The target is a bacterial lipoyl-binding domain-containing protein, and the sequence used here may be just one domain of it. The binding site spans β-strands and their adjoining loops, where prolines, methionines and other nonpolar residues lie beside glutamates.

Target sequence: MAIVEIPAPMTGSIKELLVAVGDSVTEGQELLFLESMKMEIPVESPSAGTITEILVEPPQPVDEGALLIRLEA

Starting binder, a 119-residue nanobody: DVQLVESGGGLVQAGGSLRLSCAASGFTFTSGSMYWGRQAPGKGREWVSGILGRRSRTAYASSVKGRFTISRDNAKNTLYLQMNNLKPEDTALYYCAKISRDPDYKLYWGQGTQVTVSS

Predicted complex (target, then binder):
């Protein structure tokens, strides 16, 4: 089992969380929407796993690289 | 390494059309989201369109919806932007972009291709 950390891919703000702690997710599953320059950017899981932490909530500004979600793969 | 090389820009009359191409390498092309952005002279960059997720959902900025179409050709590792009914305000340097999911979620940009729309 491995811990997977999912950072913000760019500066923006958290628009919507699509998952909760304890949820099972699949590779490519959208976890949240980040709003950047008026477009919703889906942040996707790199692997299957279980969400262990959600470190942000809408509406929250985030900088590129800010940790958003941890999951256990 | 991720590499993105845009082409297809040029000078076009208002009302005309162009198709931009982005040759992509250094990642599995069929996975993850890809985007077109643009930067007009004296302005910040803005997103234009995205092809999102493994199901290839499309999104467009309101200013281009109905005129631009994003697509990709996995056999050629190429992202496209078909631009129709071009307007002088579409004049900009157009970039393709990708968010890499491995190892870090980092945004990669190409060098850009210039589109100039004359009135």
């Amino acid at each position: 089992m491995a811990i997977v950390e999912i950072p913000a891919p760019m500066t923006g703000s958290i628009k919507e969380l699509l998952v909760a702690v304890g949820d099972s997710v699949t590779e490519g599953q959208e976890l949240l929407f980040l709003e950047s320059m008026k477009m919703e950017i889906p942040v996707e899981s790199p692997s299957a796993g279980t969400i262990t932490e959600i470190l942000v909530e809408p509406p929250q500004p985030v900088d590129e690289g800010a940790l958003l979600i941890r999951l256990e793969a | 390494d991720v590499q993105l090389v845009e082409s297809g820009g040029g000078l076009v009359q208002a009302g005309g059309s162009l198709r931009l191409s982005c040759a992509a390498s250094g990642f599995t092309f069929t996975s993850g989201s890809m985007y077109w952005g643009r930067q007009a002279p004296g302005k910040g960059r803005e997103w234009v369109s995205g092809i999102l997720g493994r199901r290839s959902r499309t999104a467009y900025a309101s200013s281009v919806k109905g005129r631009f179409t994003i697509s990709r050709d996995n056999a050629k590792n190429t992202l496209y932007l078909q631009m129709n009914n071009l307007k002088p305000e579409d004049t900009a340097l157009y970039y393709c972009a990708k968010i890499s999911r491995d190892p870090d979620y980092k945004l990669y940009w190409g060098q850009g291709t210039q589109v100039t729309v004359s009135s």

All structures and binding outcomes here are computed predictions, and none is an experimental measurement. Residues are numbered sequentially along each chain, rather than by an antibody scheme. Edits are always in the binder, and each candidate is compared with the parent sequence, the best design so far.

At the start, the binder's framework W47 lies against target M10, M37, M39 and I41 and hydrogen-bonds to target S36. In CDR1, S33 hydrogen-bonds to target E44 and Y35 rests on target I41. CDR2 supplies mostly polar contacts, while CDR3 covers a proline-rich patch.

The first candidate, R54I+R101I+Y105S, ranks lower. In the parent sequence, CDR2's R54 hydrogen-bonds to target T26 and E27, while in CDR3, R101 forms salt bridges with target E27 and E44 and Y105 covers target I6, P7 and P46. The candidate cannot be placed reliably, so its own contacts are unknown.

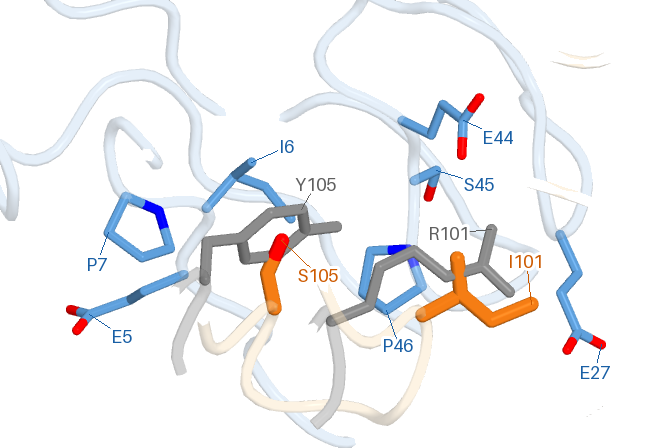
Y105S and R101I near target P7, E27 and E44, with old side chains gray, new ones orange and target residues blue. Each close-up shows one of several predicted models, with close polar atoms joined by dashes; the text follows the consensus of the predictions, so the two can differ.

With I99A+R101K+K106Q, predicted affinity falls sharply. Alanine shortens a CDR3 side chain that rests on target P9 and M10, lysine keeps the charge at 101, and K106 has no steady contact to lose. Lost packing may contribute, but the binding geometry is uncertain.

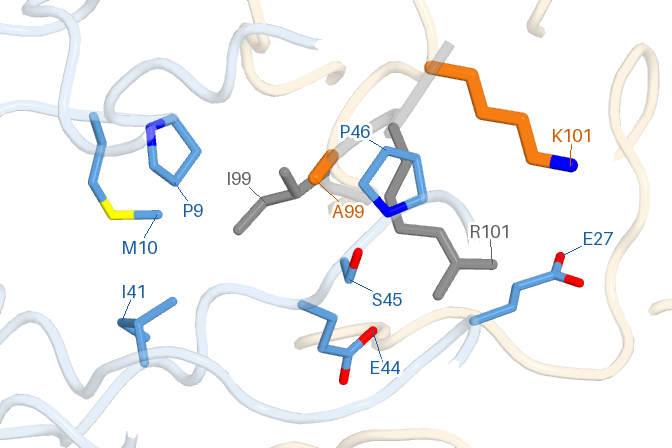
R101K and I99A, overlaid on the parent pose, near target P9, M10 and E44.

R101F+D102G+Y105S ranks far higher and becomes the parent sequence. F101 trades the salt bridges for packing against target P9, V43 and E44. S105 hydrogen-bonds to the backbone of target P7 and sits against target P9, while G102 only grazes the surface. The phenyl ring plausibly suits this largely nonpolar patch, with smaller neighbours making room, though no edit can be credited alone.

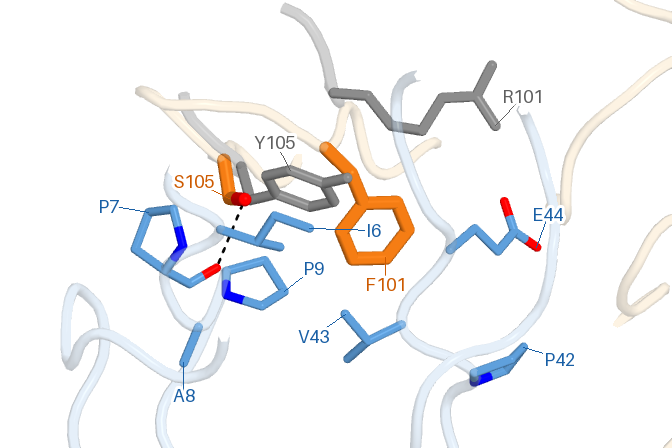
Y105S and R101F beside target P7, P9, V43 and E44.

G32A+R54K leaves predicted affinity about level. Neither new side chain makes a steady contact, and a hydrogen bond to target T26 disappears, as does one from W47 to target S36. Gains elsewhere may compensate, including a salt bridge from binder E46 to target K38.

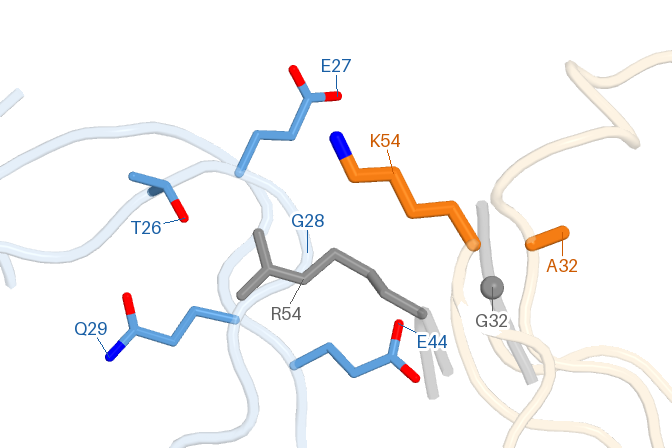
R54K and G32A with target T26, E27 and E44.

Predicted affinity drops steeply for T58I+F101L+S105Y. L101 keeps target E44 but loses target P9 and V43, and Y105 moves its hydrogen bond from the backbone of target P7 to that of target E44. Position 58 stays out of contact, so poorer coverage of target P9 is a plausible cause.

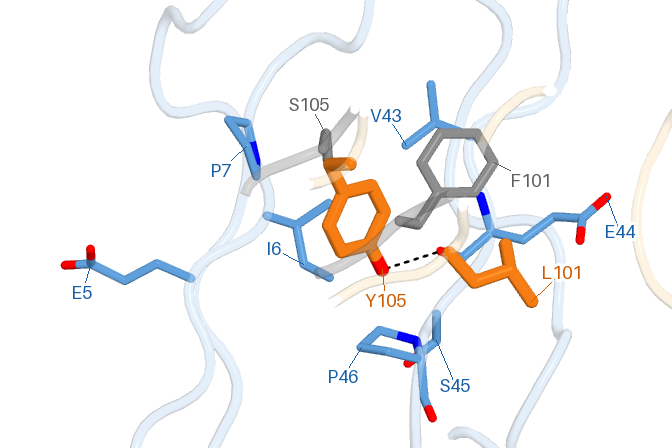
S105Y and F101L near target P7, V43, E44 and P46.

R54Y+F101N ranks far lower. No dependable pose emerges, but a small polar asparagine seems a poor substitute for a ring lying on target P9 and V43. The effect of the tyrosine cannot be separated.

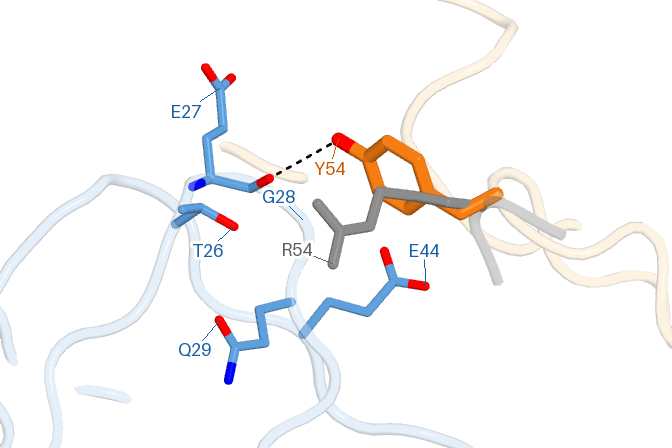
R54Y beside target T26 through Q29.

For S33F+R54P+G102T, predicted affinity falls a long way. The binder adopts a different pose, with F33 on target P7, P9 and V43, and P54 on target E27, G28 and P46. The serine hydrogen bond to target E44 is gone, and the new ring may compete for the surface that F101 occupies in the parent sequence.

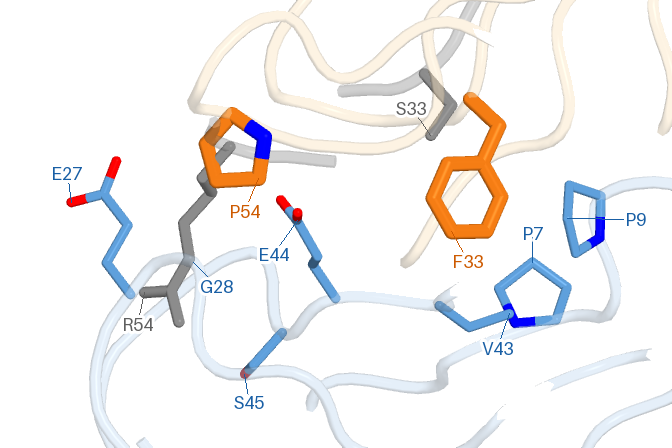
R54P and S33F near target P9, E27 and V43, with the old binder overlaid on the new pose.

Y35N+R54L+P103N ranks much lower. N35 gives up the tyrosine's packing on target M39 and I41, and W47 loses target M10 and its hydrogen bonds to target S36. New hydrogen bonds from N103 to target E5 and from the L54 backbone to target E30 apparently cannot offset these losses.

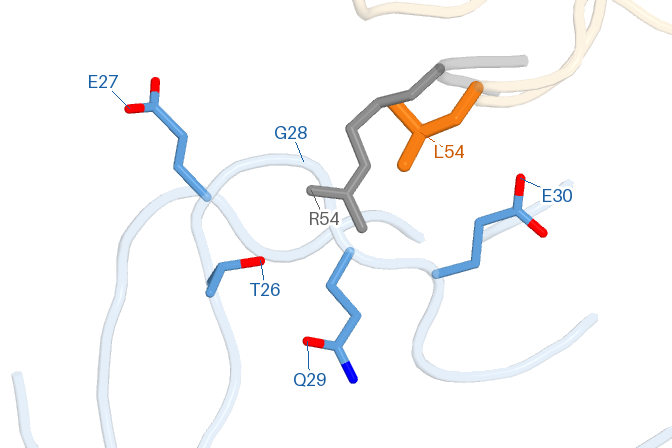
R54L alongside target T26 through E30.

R54G+R57G+F101M brings a large fall in predicted affinity. Methionine reaches the same target residues as phenylalanine, but the glycines remove the hydrogen bond to target T26 and R57's salt bridge with target E30. That lost charge pair, or a floppier CDR2, could be responsible.

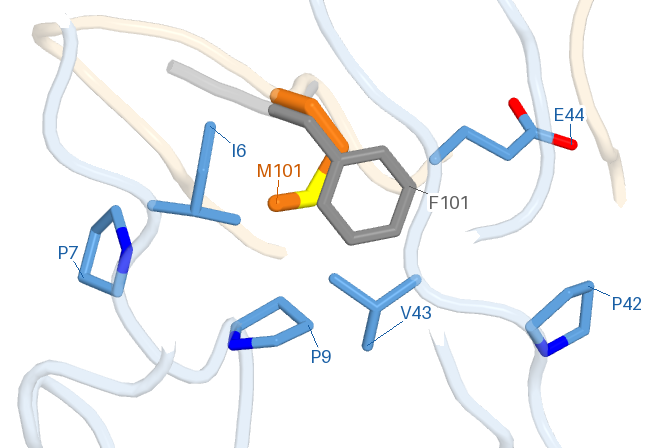
F101M with target P9, V43 and E44.

The candidate R54I+R57F ranks far lower. Its placement is unreliable, but neither hydrophobic side chain can reproduce the arginines' polar contacts. Since the earlier R54K candidate loses target T26 without penalty, the salt bridge to target E30 may be the more important loss.

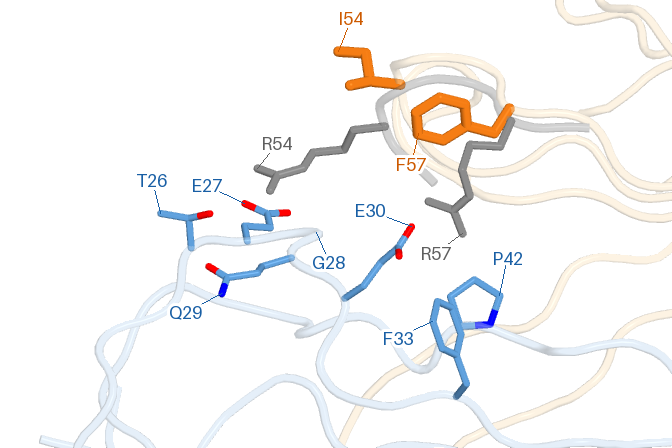
R54I and R57F, superimposed on the parent pose, near target T26, E30 and F33.

With S33R+G53K+G102A, predicted affinity falls markedly. R33 forms a salt bridge with target E44, K53 skims target G28, and A102 meets target P46. These contacts look reasonable and do not explain the result.

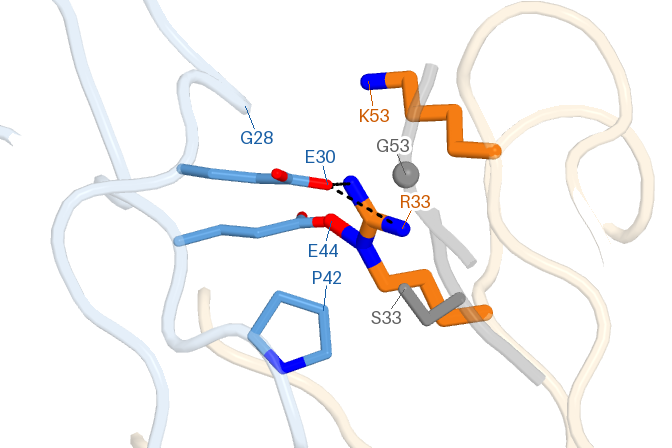
S33R and G53K near target G28, P42 and E44.

G50V+I99F+G102H ranks far below the parent sequence. Every edit adds bulk close to the target: G50 lies by target M39, I99 on target P9 and M10, and G102 by target P7. Crowding is a reasonable guess, with no trustworthy pose to confirm it.

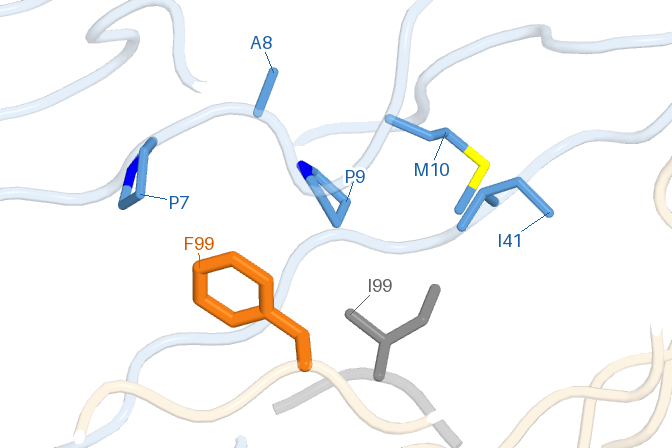
I99F beside target P9, M10 and I41.

Y35H+S105R sends predicted affinity sharply down. Histidine offers less nonpolar surface to target M39 and I41, and arginine may be too long for the serine's place against target P7 and P9. Both readings are tentative because the complex is poorly defined.

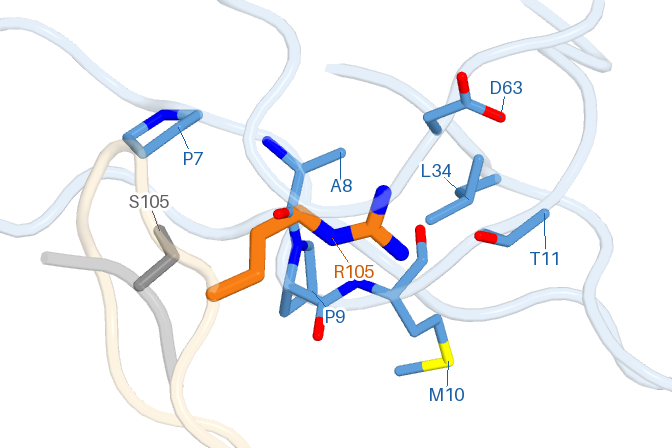
S105R, laid over the parent pose, near target P7, P9 and M10.

F101Y+S105Y ranks much lower. Y101 gains a hydrogen bond to the backbone of target P42, and Y105 lies on target I6, P7 and P46. However, neither covers target P9, and the hydrogen bond to target P7 is lost, echoing the earlier candidate with S105Y.

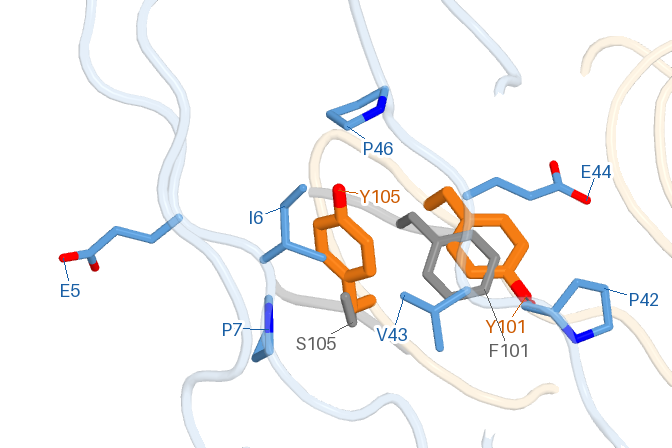
S105Y and F101Y among target P7, P42, E44 and P46.

Predicted affinity falls with L52S+R54I+S105A, though less steeply. A105 still fits against target P7 and P9 but lacks the hydrogen-bonding hydroxyl. In CDR2, S52 retains little of leucine's contact with target P42, and I54 loses the bond to target T26. Any of these losses could contribute.

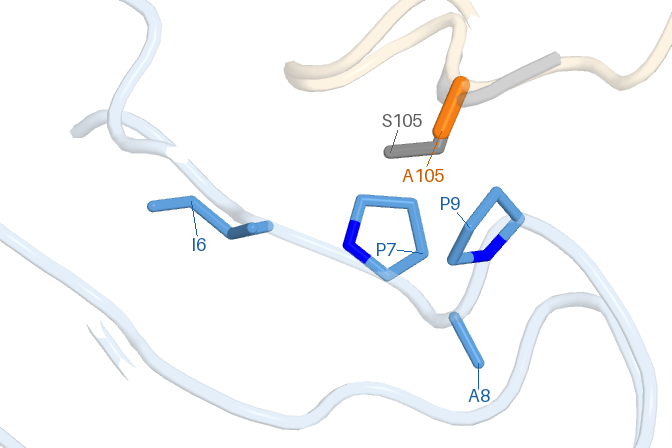
S105A next to target I6 through P9.

G53K+P103R ranks far lower. K53 finds no steady partner, and R103, like the proline, only brushes target E5 and P7. The contacts offer little explanation, although replacing glycine and proline may disturb the loop shapes.

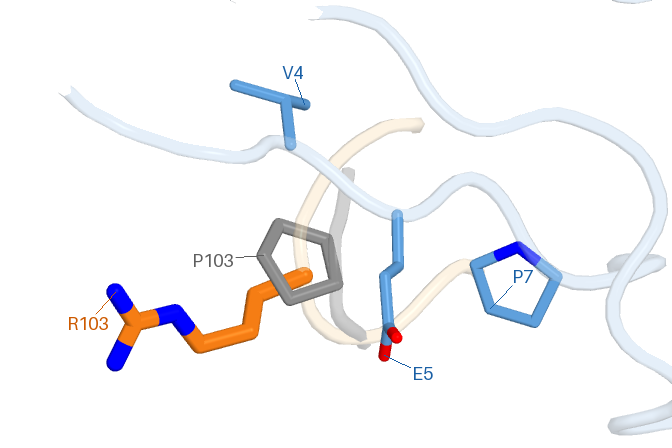
P103R near target V4, E5 and P7.

For S33G+S105I, the fall in predicted affinity is large. The serines' hydrogen bonds to target E44 and P7 both vanish. I105 settles on target I6, P7 and P9 while F101 loses target P9, suggesting that the branched side chain displaces the ring.

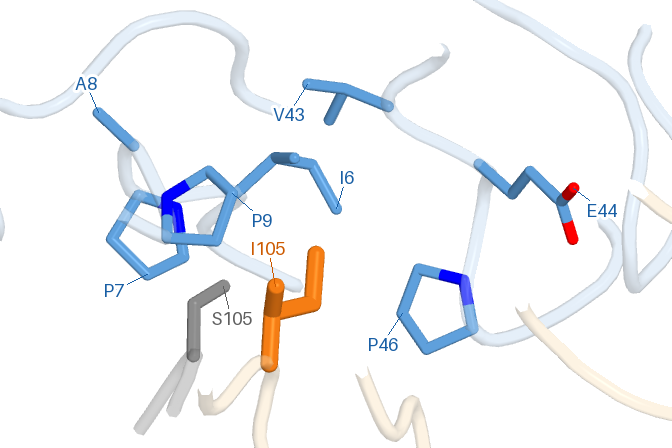
S105I with target I6, P7 and P9.

S33R+G53R ranks much lower. R33 again pairs with target E44, while R53 makes only glancing contact with target E27 and G28. Small size may matter more than complementary charge here, but the two edits are not separated.

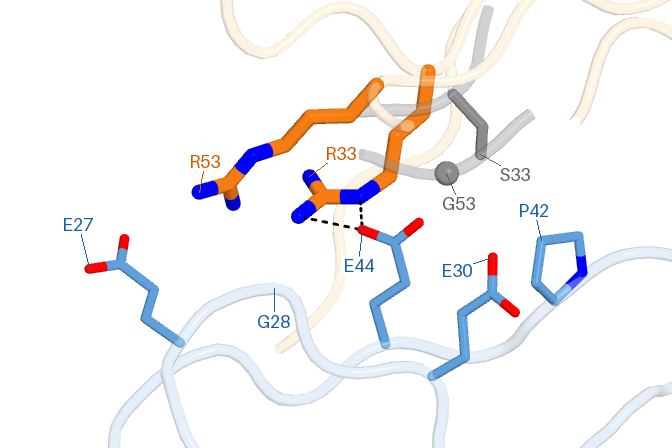
S33R and G53R near target E27, G28 and E44.

With T58L+L107V, predicted affinity rises, and both edits are kept. In CDR3, V107 sits against target P9, which leucine only grazes, and binder A59 gains contact with target M39. L58 has no steady contact, so any contribution from it is probably indirect.

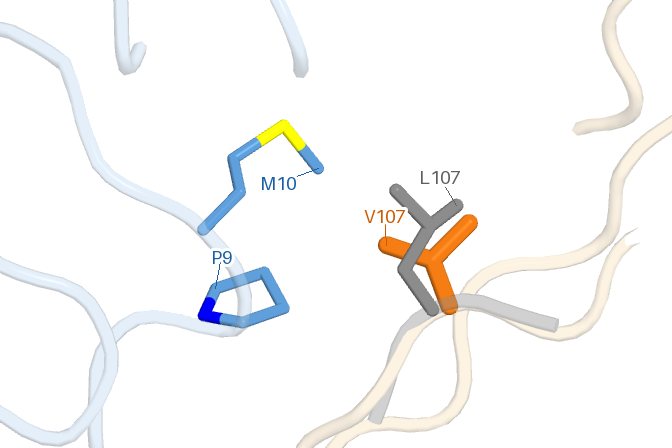
L107V beside target P9 and M10.

The best design overall is T58L+R101F+D102G+Y105S+L107V, whose predicted affinity is far above that of the start and whose interface is modelled with confidence.

Final sequence: DVQLVESGGGLVQAGGSLRLSCAASGFTFTSGSMYWGRQAPGKGREWVSGILGRRSRLAYASSVKGRFTISRDNAKNTLYLQMNNLKPEDTALYYCAKISFGPDSKVYWGQGTQVTVSS

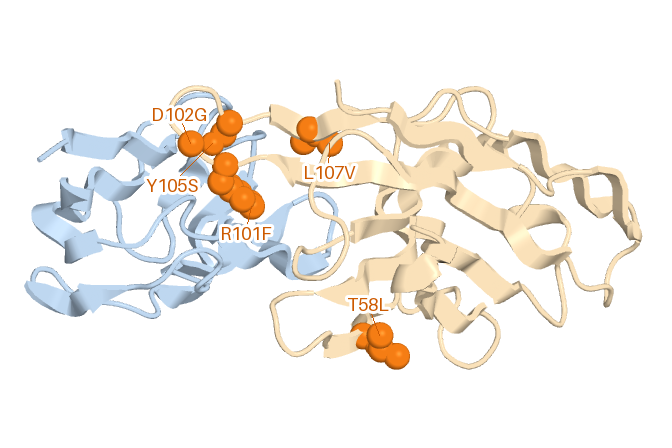
The final complex, with the target pale blue, the binder pale orange and side chains that differ from the start as orange spheres.

Against this target, the predictions favor a CDR3 fitted closely around target P9: isoleucine at 99, phenylalanine at 101, valine at 107, and a small serine at 105 that hydrogen-bonds to the backbone of target P7, accompanied by glycine at 102. They also favor keeping aromatic Y35 and W47 over target M39 and I41, and nonpolar L52 on target P42. The polar contacts to preserve are compact S33 with target E44 and positively charged R57 with target E30, while position 54 appears to accept arginine or lysine.

Because every candidate combines edits, these preferences are inferences. The predictions disfavor designs that put bulk at binder positions 33, 53 or 105, uncover target P9, remove R57, or add positive charge simply because the target surface is acidic.